Reading nanobody mutants against a TfoX domain protein

The target is a TfoX N-terminal domain-containing protein: MKIPHPEKESMDFFQSLVPEDTRVTVRPMFGNISAFVNGNMFFGLFGNDLFLRLSDEDRKGLLRNKGASVLEPMKGRPMKDYVVVPKAWRDRPETVSSWITKALEWSSKLPPKKTKK

The starting nanobody, numbered sequentially along its chain, is the first reference: EVQLVESGGGVVQPGGSLRLSCAASGFTVSDLWMYWYRQAAGIERELIASIDDDGDITYVDSVKGRFTISRDNSENTMYLQMNSLRAEDTGLYYCAAWVQLTKRTGELYWGQGTLVTVSS

A model of the two together, with the target as the first chain:
Amino acid sequence: MKIPHPEKESMDFFQSLVPEDTRVTVRPMFGNISAFVNGNMFFGLFGNDLFLRLSDEDRKGLLRNKGASVLEPMKGRPMKDYVVVPKAWRDRPETVSSWITKALEWSSKLPPKKTKK
Amino acid sequence: EVQLVESGGGVVQPGGSLRLSCAASGFTVSDLWMYWYRQAAGIERELIASIDDDGDITYVDSVKGRFTISRDNSENTMYLQMNSLRAEDTGLYYCAAWVQLTKRTGELYWGQGTLVTVSS
Repeated sequence: MKIPHPEKESMDFFQSLVPEDTRVTVRPMFGNISAFVNGNMFFGLFGNDLFLRLSDEDRKGLLRNKGASVLEPMKGRPMKDYVVVPKAWRDRPETVSSWITKALEWSSKLPPKKTKK
Repeated sequence: EVQLVESGGGVVQPGGSLRLSCAASGFTVSDLWMYWYRQAAGIERELIASIDDDGDITYVDSVKGRFTISRDNSENTMYLQMNSLRAEDTGLYYCAAWVQLTKRTGELYWGQGTLVTVSS
């Protein structure tokens, strides 16, 4: 599996969208970067692709948008609950932020996980 | 601030070995996440190995079994032992480190690279 490195533009966009919530932490994941709440990843980068962890209802809702897809870092092994936002949404940060809020609220209700150092 | 200096690159024959070093300085952060990347001509920079602050190591399949990452925390230096080198391993090798600035922010620092050439 090749692990792409995010471009500076993608890193900057990700950082600009991290919620200002004291429960949120940001750290490396899979050679990339992700945001966590109570140890649960909810928002991140895989290369230049922004992804979210969502409830089943919201995941299905996001997937109805043109350009959205399931997060699949290893071919043939999609990550359940994780969806990649459309690339066109780079021009619509308010839309991405509203979905990040949904992801944060969903993941904040999950059982806490032990945070990996 | 944080500086990363790679060394150990050079020219070797196929099947040969090299050991790269990445010395970190200028910052006393206990939680560095460190990486080796390589870049062949005309190709994007790709991750090849990583070591986190707990010592957990990951390799990509193309180098697994041939390359070994290690770290000497007392000297703040990361190493990459490269064995059984192949022509496709030729490229510029970079080390990188993630420095956590706040709970929600951090910075990725890069070295300038060390050139590895594998040719007969």

All structures and outcomes here come from computer prediction and assessment of the interface, not from measurement.

Problem: How does the nanobody fare with D54W+K103F?

Solution: It ranks far worse. In the reference, Lys103 of CDR3 lies against target Thr25 and hydrogen-bonds to the backbone of target Thr22 and Val26, while Asp54 of CDR2 only grazes target Lys117. Phenylalanine lacks lysine's polar tip, a possible cause, but the mutant cannot be placed reliably.

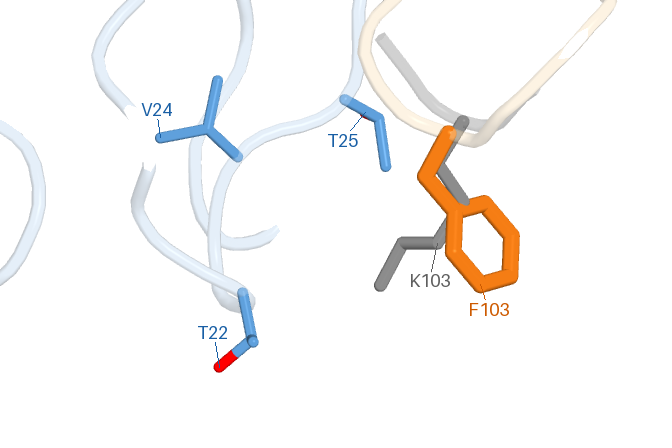
K103F beside target Thr22, Val24 and Thr25, with the old side chain gray, the new orange and the target blue. Throughout, dashed lines are the polar contacts of just the one model drawn; a bond that most other predictions lack is treated as absent in the text.

Problem: What does W98F+K103W do?

Solution: The mutant comes out far behind in the prediction, with no dependable pose. Trp98 of CDR3 normally rests on target Pro28 and Ile33. Shrinking this ring or crowding position 103 could be responsible.

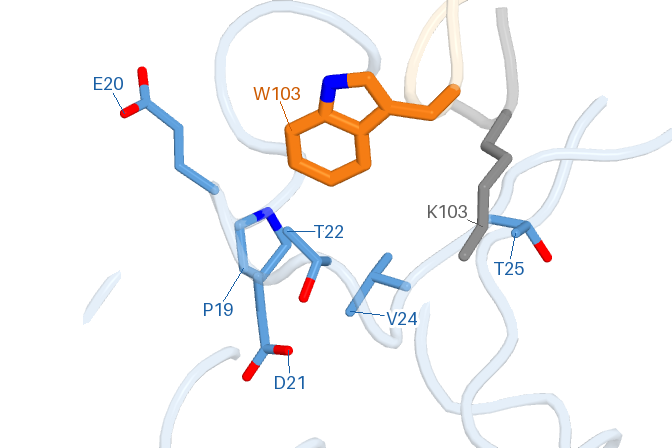
K103W near target Pro19 to Thr22, Val24 and Thr25.

Problem: How does K103R+R104N+L108F, all in CDR3, compare?

Solution: It ranks about level, so the reference stays. Arg103 adds hydrogen bonds to the backbone of target Asp21 and Val24, and Phe108 covers target His5 and Met11. Asn104 gives up arginine's bond to target Asp21 but reaches target Gln15 and Val26. Gains and losses may cancel.

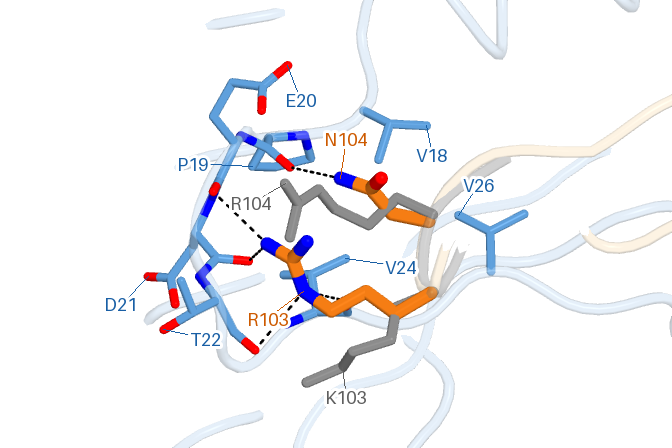
K103R+R104N with target Val18 to Thr22, Val24 and Val26.

Problem: What follows from W33F+D52Y?

Solution: Predicted affinity is essentially unchanged, and neither replacement is kept. Phe33 in CDR1 holds target Pro28 and trades target Lys117 for Arg27. Tyr52 in CDR2 takes up that lysine and bonds to the backbone of target Phe30, without net benefit.

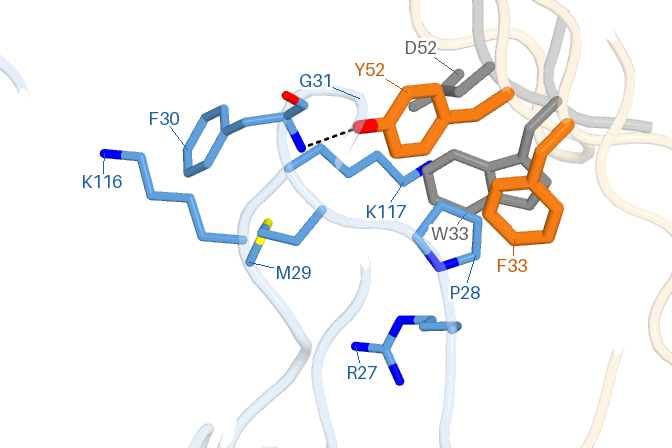
W33F+D52Y among target Arg27 to Gly31, Lys116 and Lys117.

Problem: Where does W98F+G106D rank?

Solution: It ranks far worse, and its placement is uncertain. Besides reducing the ring over target Pro28 and Ile33, it puts a charge where CDR3's flexible Gly106 brushes target Gln15. Either change might unsettle the loop.

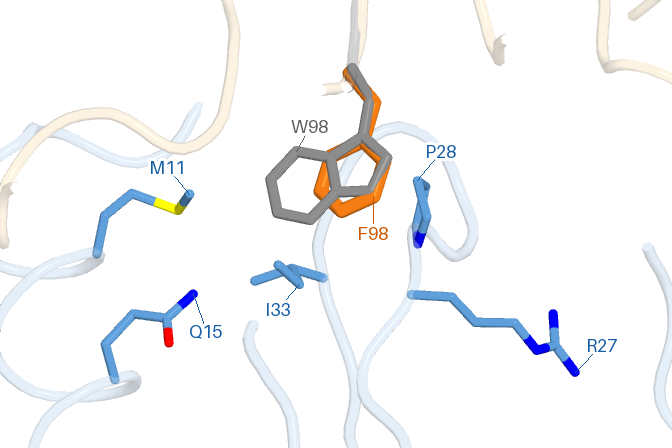
W98F laid onto the reference pose, with target Met11, Gln15, Arg27, Pro28 and Ile33.

Problem: What is the effect of D56S+R104L?

Solution: Predicted affinity is lower, and no trustworthy pose emerges. Asp56 in CDR2 has no regular partner, whereas Arg104 lies along target Val18 and Val24 and bonds to the backbone of target Asp21. Leucine's side chain cannot donate a hydrogen bond, which may explain the loss.

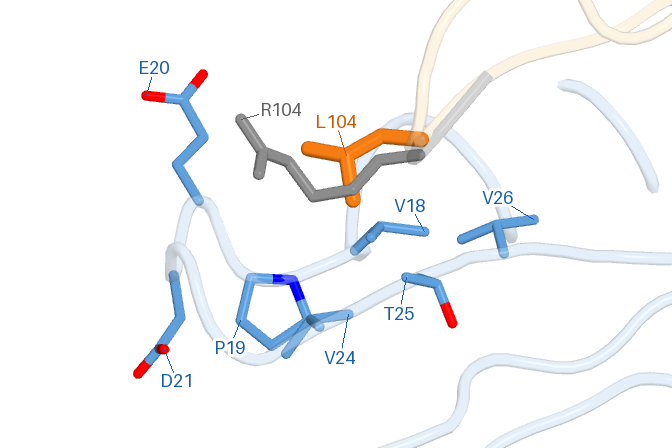
R104L beside target Val18 to Asp21 and Val24 to Val26.

Problem: How does W33F+D56S fare?

Solution: It comes out ahead in the prediction and becomes the reference. Phe33 keeps target Pro28 but releases target Lys117, which Ser56 now skims. These small shifts do not explain the gain.

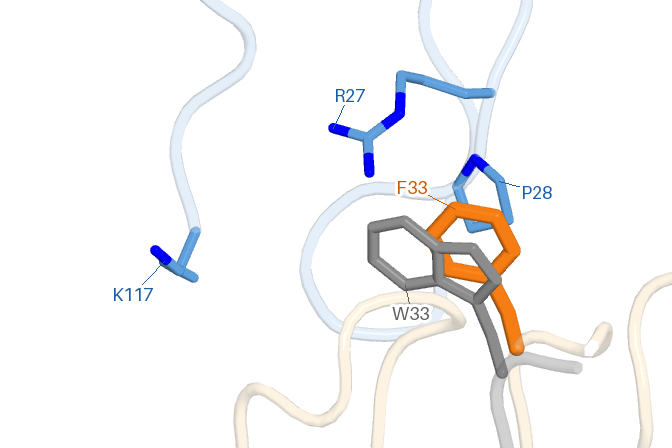
W33F with target Arg27, Pro28 and Lys117.

Problem: What happens with F33E+K103Y?

Solution: Predicted affinity is much lower, and the binding mode is unresolved. Glutamate probably suits the nonpolar ring of target Pro28 less than phenylalanine does, but an aromatic residue also displaces the binder's Lys103 again.

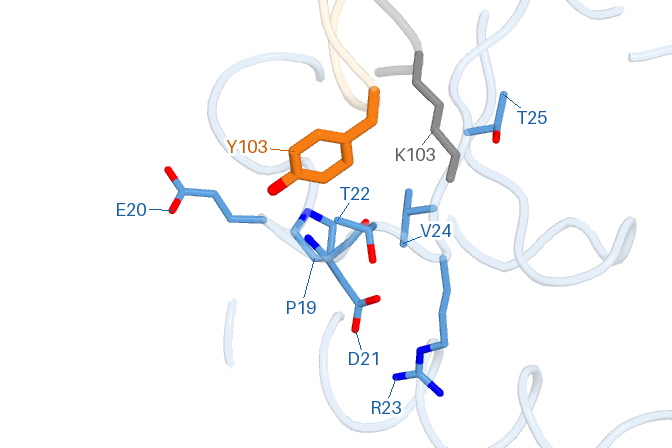
K103Y alongside target Pro19 to Thr25.

Problem: How does F33P+G106K compare?

Solution: It falls far behind in the prediction, without a settled pose. Proline removes the aromatic face covering target Pro28, and lysine adds bulk at binder Gly106, whose backbone bonds to target Gln15 in this reference. Both could distort their loops.

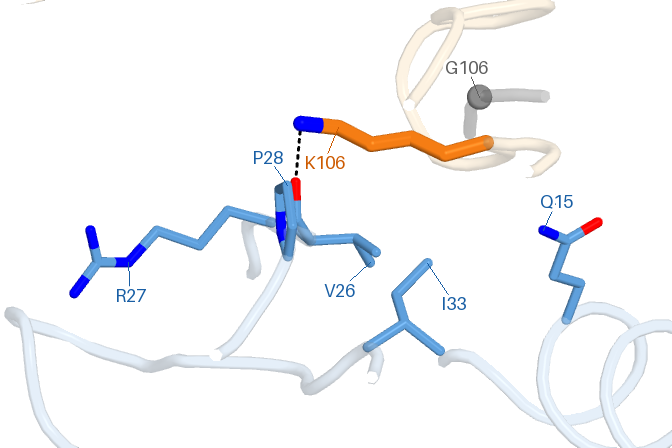
G106K near target Gln15, Val26 to Pro28 and Ile33.

Problem: What does F33W+T58E+W98F do?

Solution: The mutant ranks worse. Trp33 adds contact with target Arg27 and Lys117, and Glu58 in CDR2 reaches target Phe30, which threonine did not. Phe98 still meets target Pro28 and Ile33, while framework Tyr37 loses its hydrogen bond to target His5. Every mutant carrying W98F has fallen behind, suggesting that the larger ring matters.

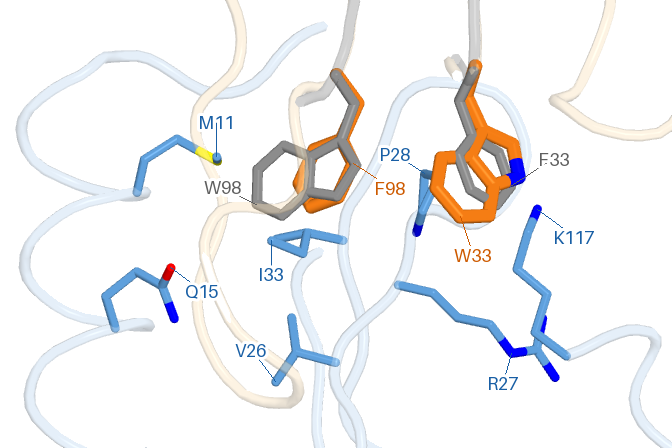
F33W+W98F with target Met11, Gln15, Val26 to Pro28, Ile33 and Lys117.

Problem: Where does D52E+R104D rank?

Solution: It ranks far worse and cannot be positioned with confidence. The binder's Asp52 has no lasting contact, so suspicion falls on position 104. Aspartate there is shorter than arginine and may be repelled by target Glu20 and Asp21.

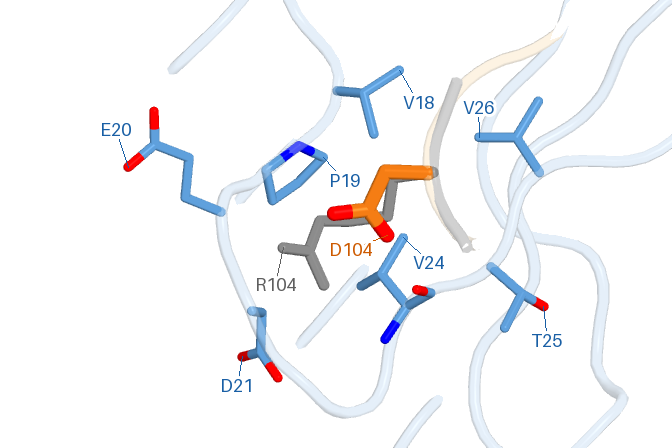
R104D beside target Val18 to Asp21 and Val24 to Val26.

Problem: What follows from K103I+R104W?

Solution: Predicted affinity is lower. Trp104 spreads over target Val18, Glu20, Asp21 and Val24 and still bonds to backbone there. Ile103 retains the backbone pairing with target Val26 but loses target Thr22 and Thr25. That loss, or the removal of positive charge beside an acidic loop, may outweigh the added packing.

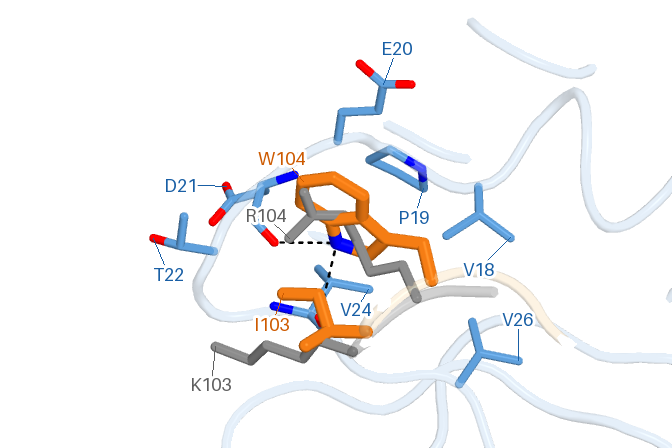
K103I+R104W with target Val18 to Thr22, Val24 and Val26.

Problem: How does T28P+F33W+T58E fare?

Solution: It comes out far ahead in the prediction and is the new reference. Trp33 touches target Met29 as well as Pro28, and Glu58 leans on target Phe30. Framework Arg45 now pairs backbone to backbone with target His5, while Tyr37 loses its bond to that histidine. The binder's own Pro28, in CDR1, makes no consistent contact but might stiffen its loop. Since F33W+T58E ranked worse alongside W98F, the difference lies in adding this proline, keeping Trp98, or both.

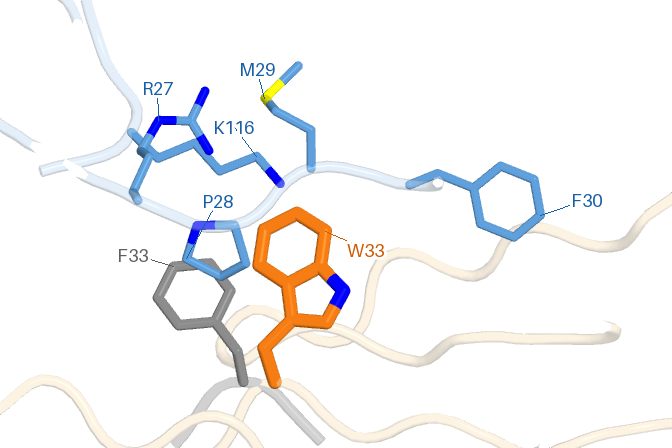
F33W near target Arg27 to Phe30 and Lys116.

Problem: What is the effect of D31R+S56D?

Solution: The prediction is about even, and the reference stands. Asp56 forms a salt bridge with target Lys116, which serine only grazed, while position 31 in CDR1 stays out of contact. A bridge to the target's presumably mobile tail may be worth little.

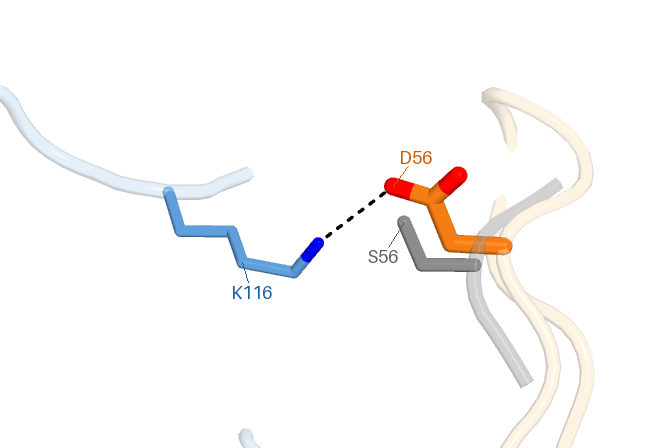
S56D with target Lys116.

Problem: What happens with Y35F+V99R?

Solution: Predicted affinity is higher, and both replacements join the reference. Tyr35 in CDR1 only brushed target Pro28 and Met29, whereas Phe35 settles against target Pro28 and Gly31. Dropping the hydroxyl plausibly allows a closer nonpolar fit. Position 99 in CDR3 has no stable contact either way, though an indirect contribution is possible.

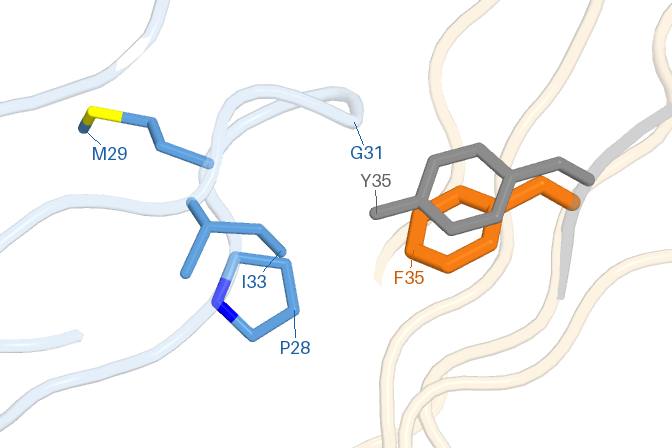
Y35F among target Pro28, Met29, Gly31 and Ile33.

Problem: How does D54Y+E58Y compare?

Solution: It ranks far worse. Tyr54 rests on target Lys117, and Tyr58 contacts target Ile3 in addition to Phe30. However, binder Ser50 and Val60 lose that phenylalanine, and Arg45 loses a hydrogen bond to target His5. The bulkier residue at 58 may displace its neighbors.

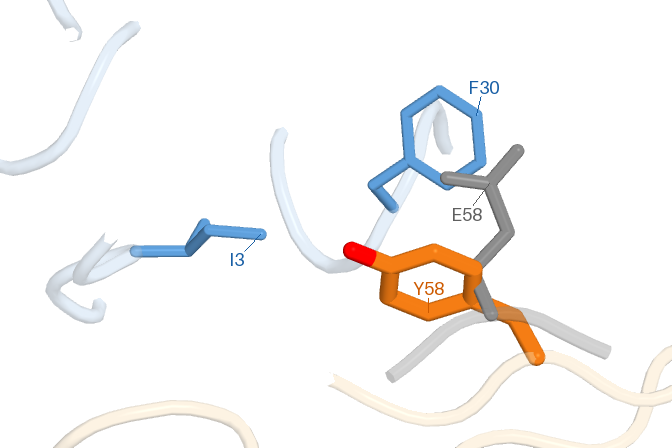
E58Y with target Ile3 and Phe30.

Problem: What does D54E+E58Y do?

Solution: Predicted affinity is again much lower. Glu54 lies against target Lys116, while binder Ser50 and Val60 once more part from target Phe30. The repeated pattern implicates Tyr58, although both mutants also remove Asp54.

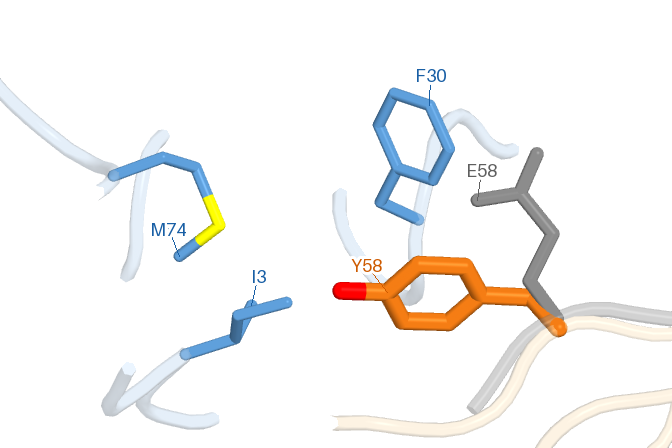
E58Y with target Ile3, Phe30 and Met74.

Problem: Where does F35W+E58L+W98Y rank?

Solution: It lands far behind in the prediction. Trp35 and Leu58 keep their predecessors' partners, but Tyr98 misses target Met11, which Trp98 reaches in the reference, and binder Arg45 separates from target His5. Altered ring sizes may shift the whole nanobody, though no single replacement can be blamed.

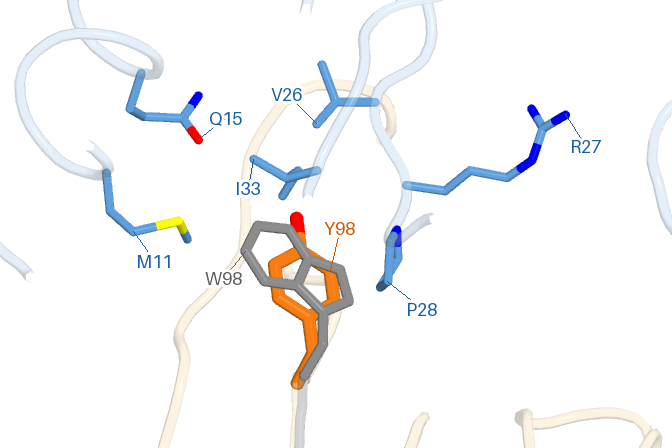
W98Y near target Met11, Gln15, Val26 to Pro28 and Ile33.

The best design overall carries T28P+Y35F+D56S+T58E+V99R and ranks far better than the start: EVQLVESGGGVVQPGGSLRLSCAASGFPVSDLWMFWYRQAAGIERELIASIDDDGSIEYVDSVKGRFTISRDNSENTMYLQMNSLRAEDTGLYYCAAWRQLTKRTGELYWGQGTLVTVSS

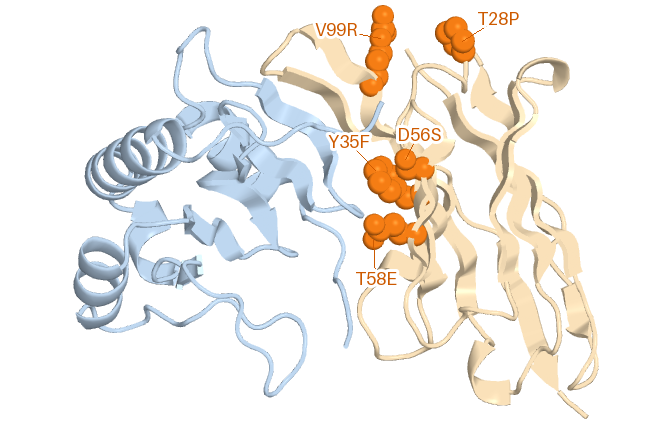
The final complex, with the target pale blue, the binder pale orange and side chains that differ from the start as orange spheres.

The predictions favor an aromatic cluster around target Pro28. The binder supplies Trp33 (phenylalanine also serves), Phe35 and Trp98, which extends to target Met11 and Ile33. In CDR3, long, positive hydrogen-bond donors at 103 and 104 suit the backbone around target Asp21 and Thr22, while binder Gln100 bonds to target Val26 and binder Gly106 to target Gln15. Binder Leu47, Ser50, Glu58 and Val60 surround target Phe30, and framework Tyr37, Arg45 to Leu47 and Trp110 hold the target's N-terminal stretch.

The predictions disfavor mutants with smaller rings at binder position 98, aromatic or aliphatic residues at 103, aspartate or leucine at 104, charged residues at 106, glutamate or proline at 33, or tyrosine at 58. Each preference is an inference, because no replacement was tried alone. Extra contacts often fail to raise predicted affinity, especially when existing ones are lost.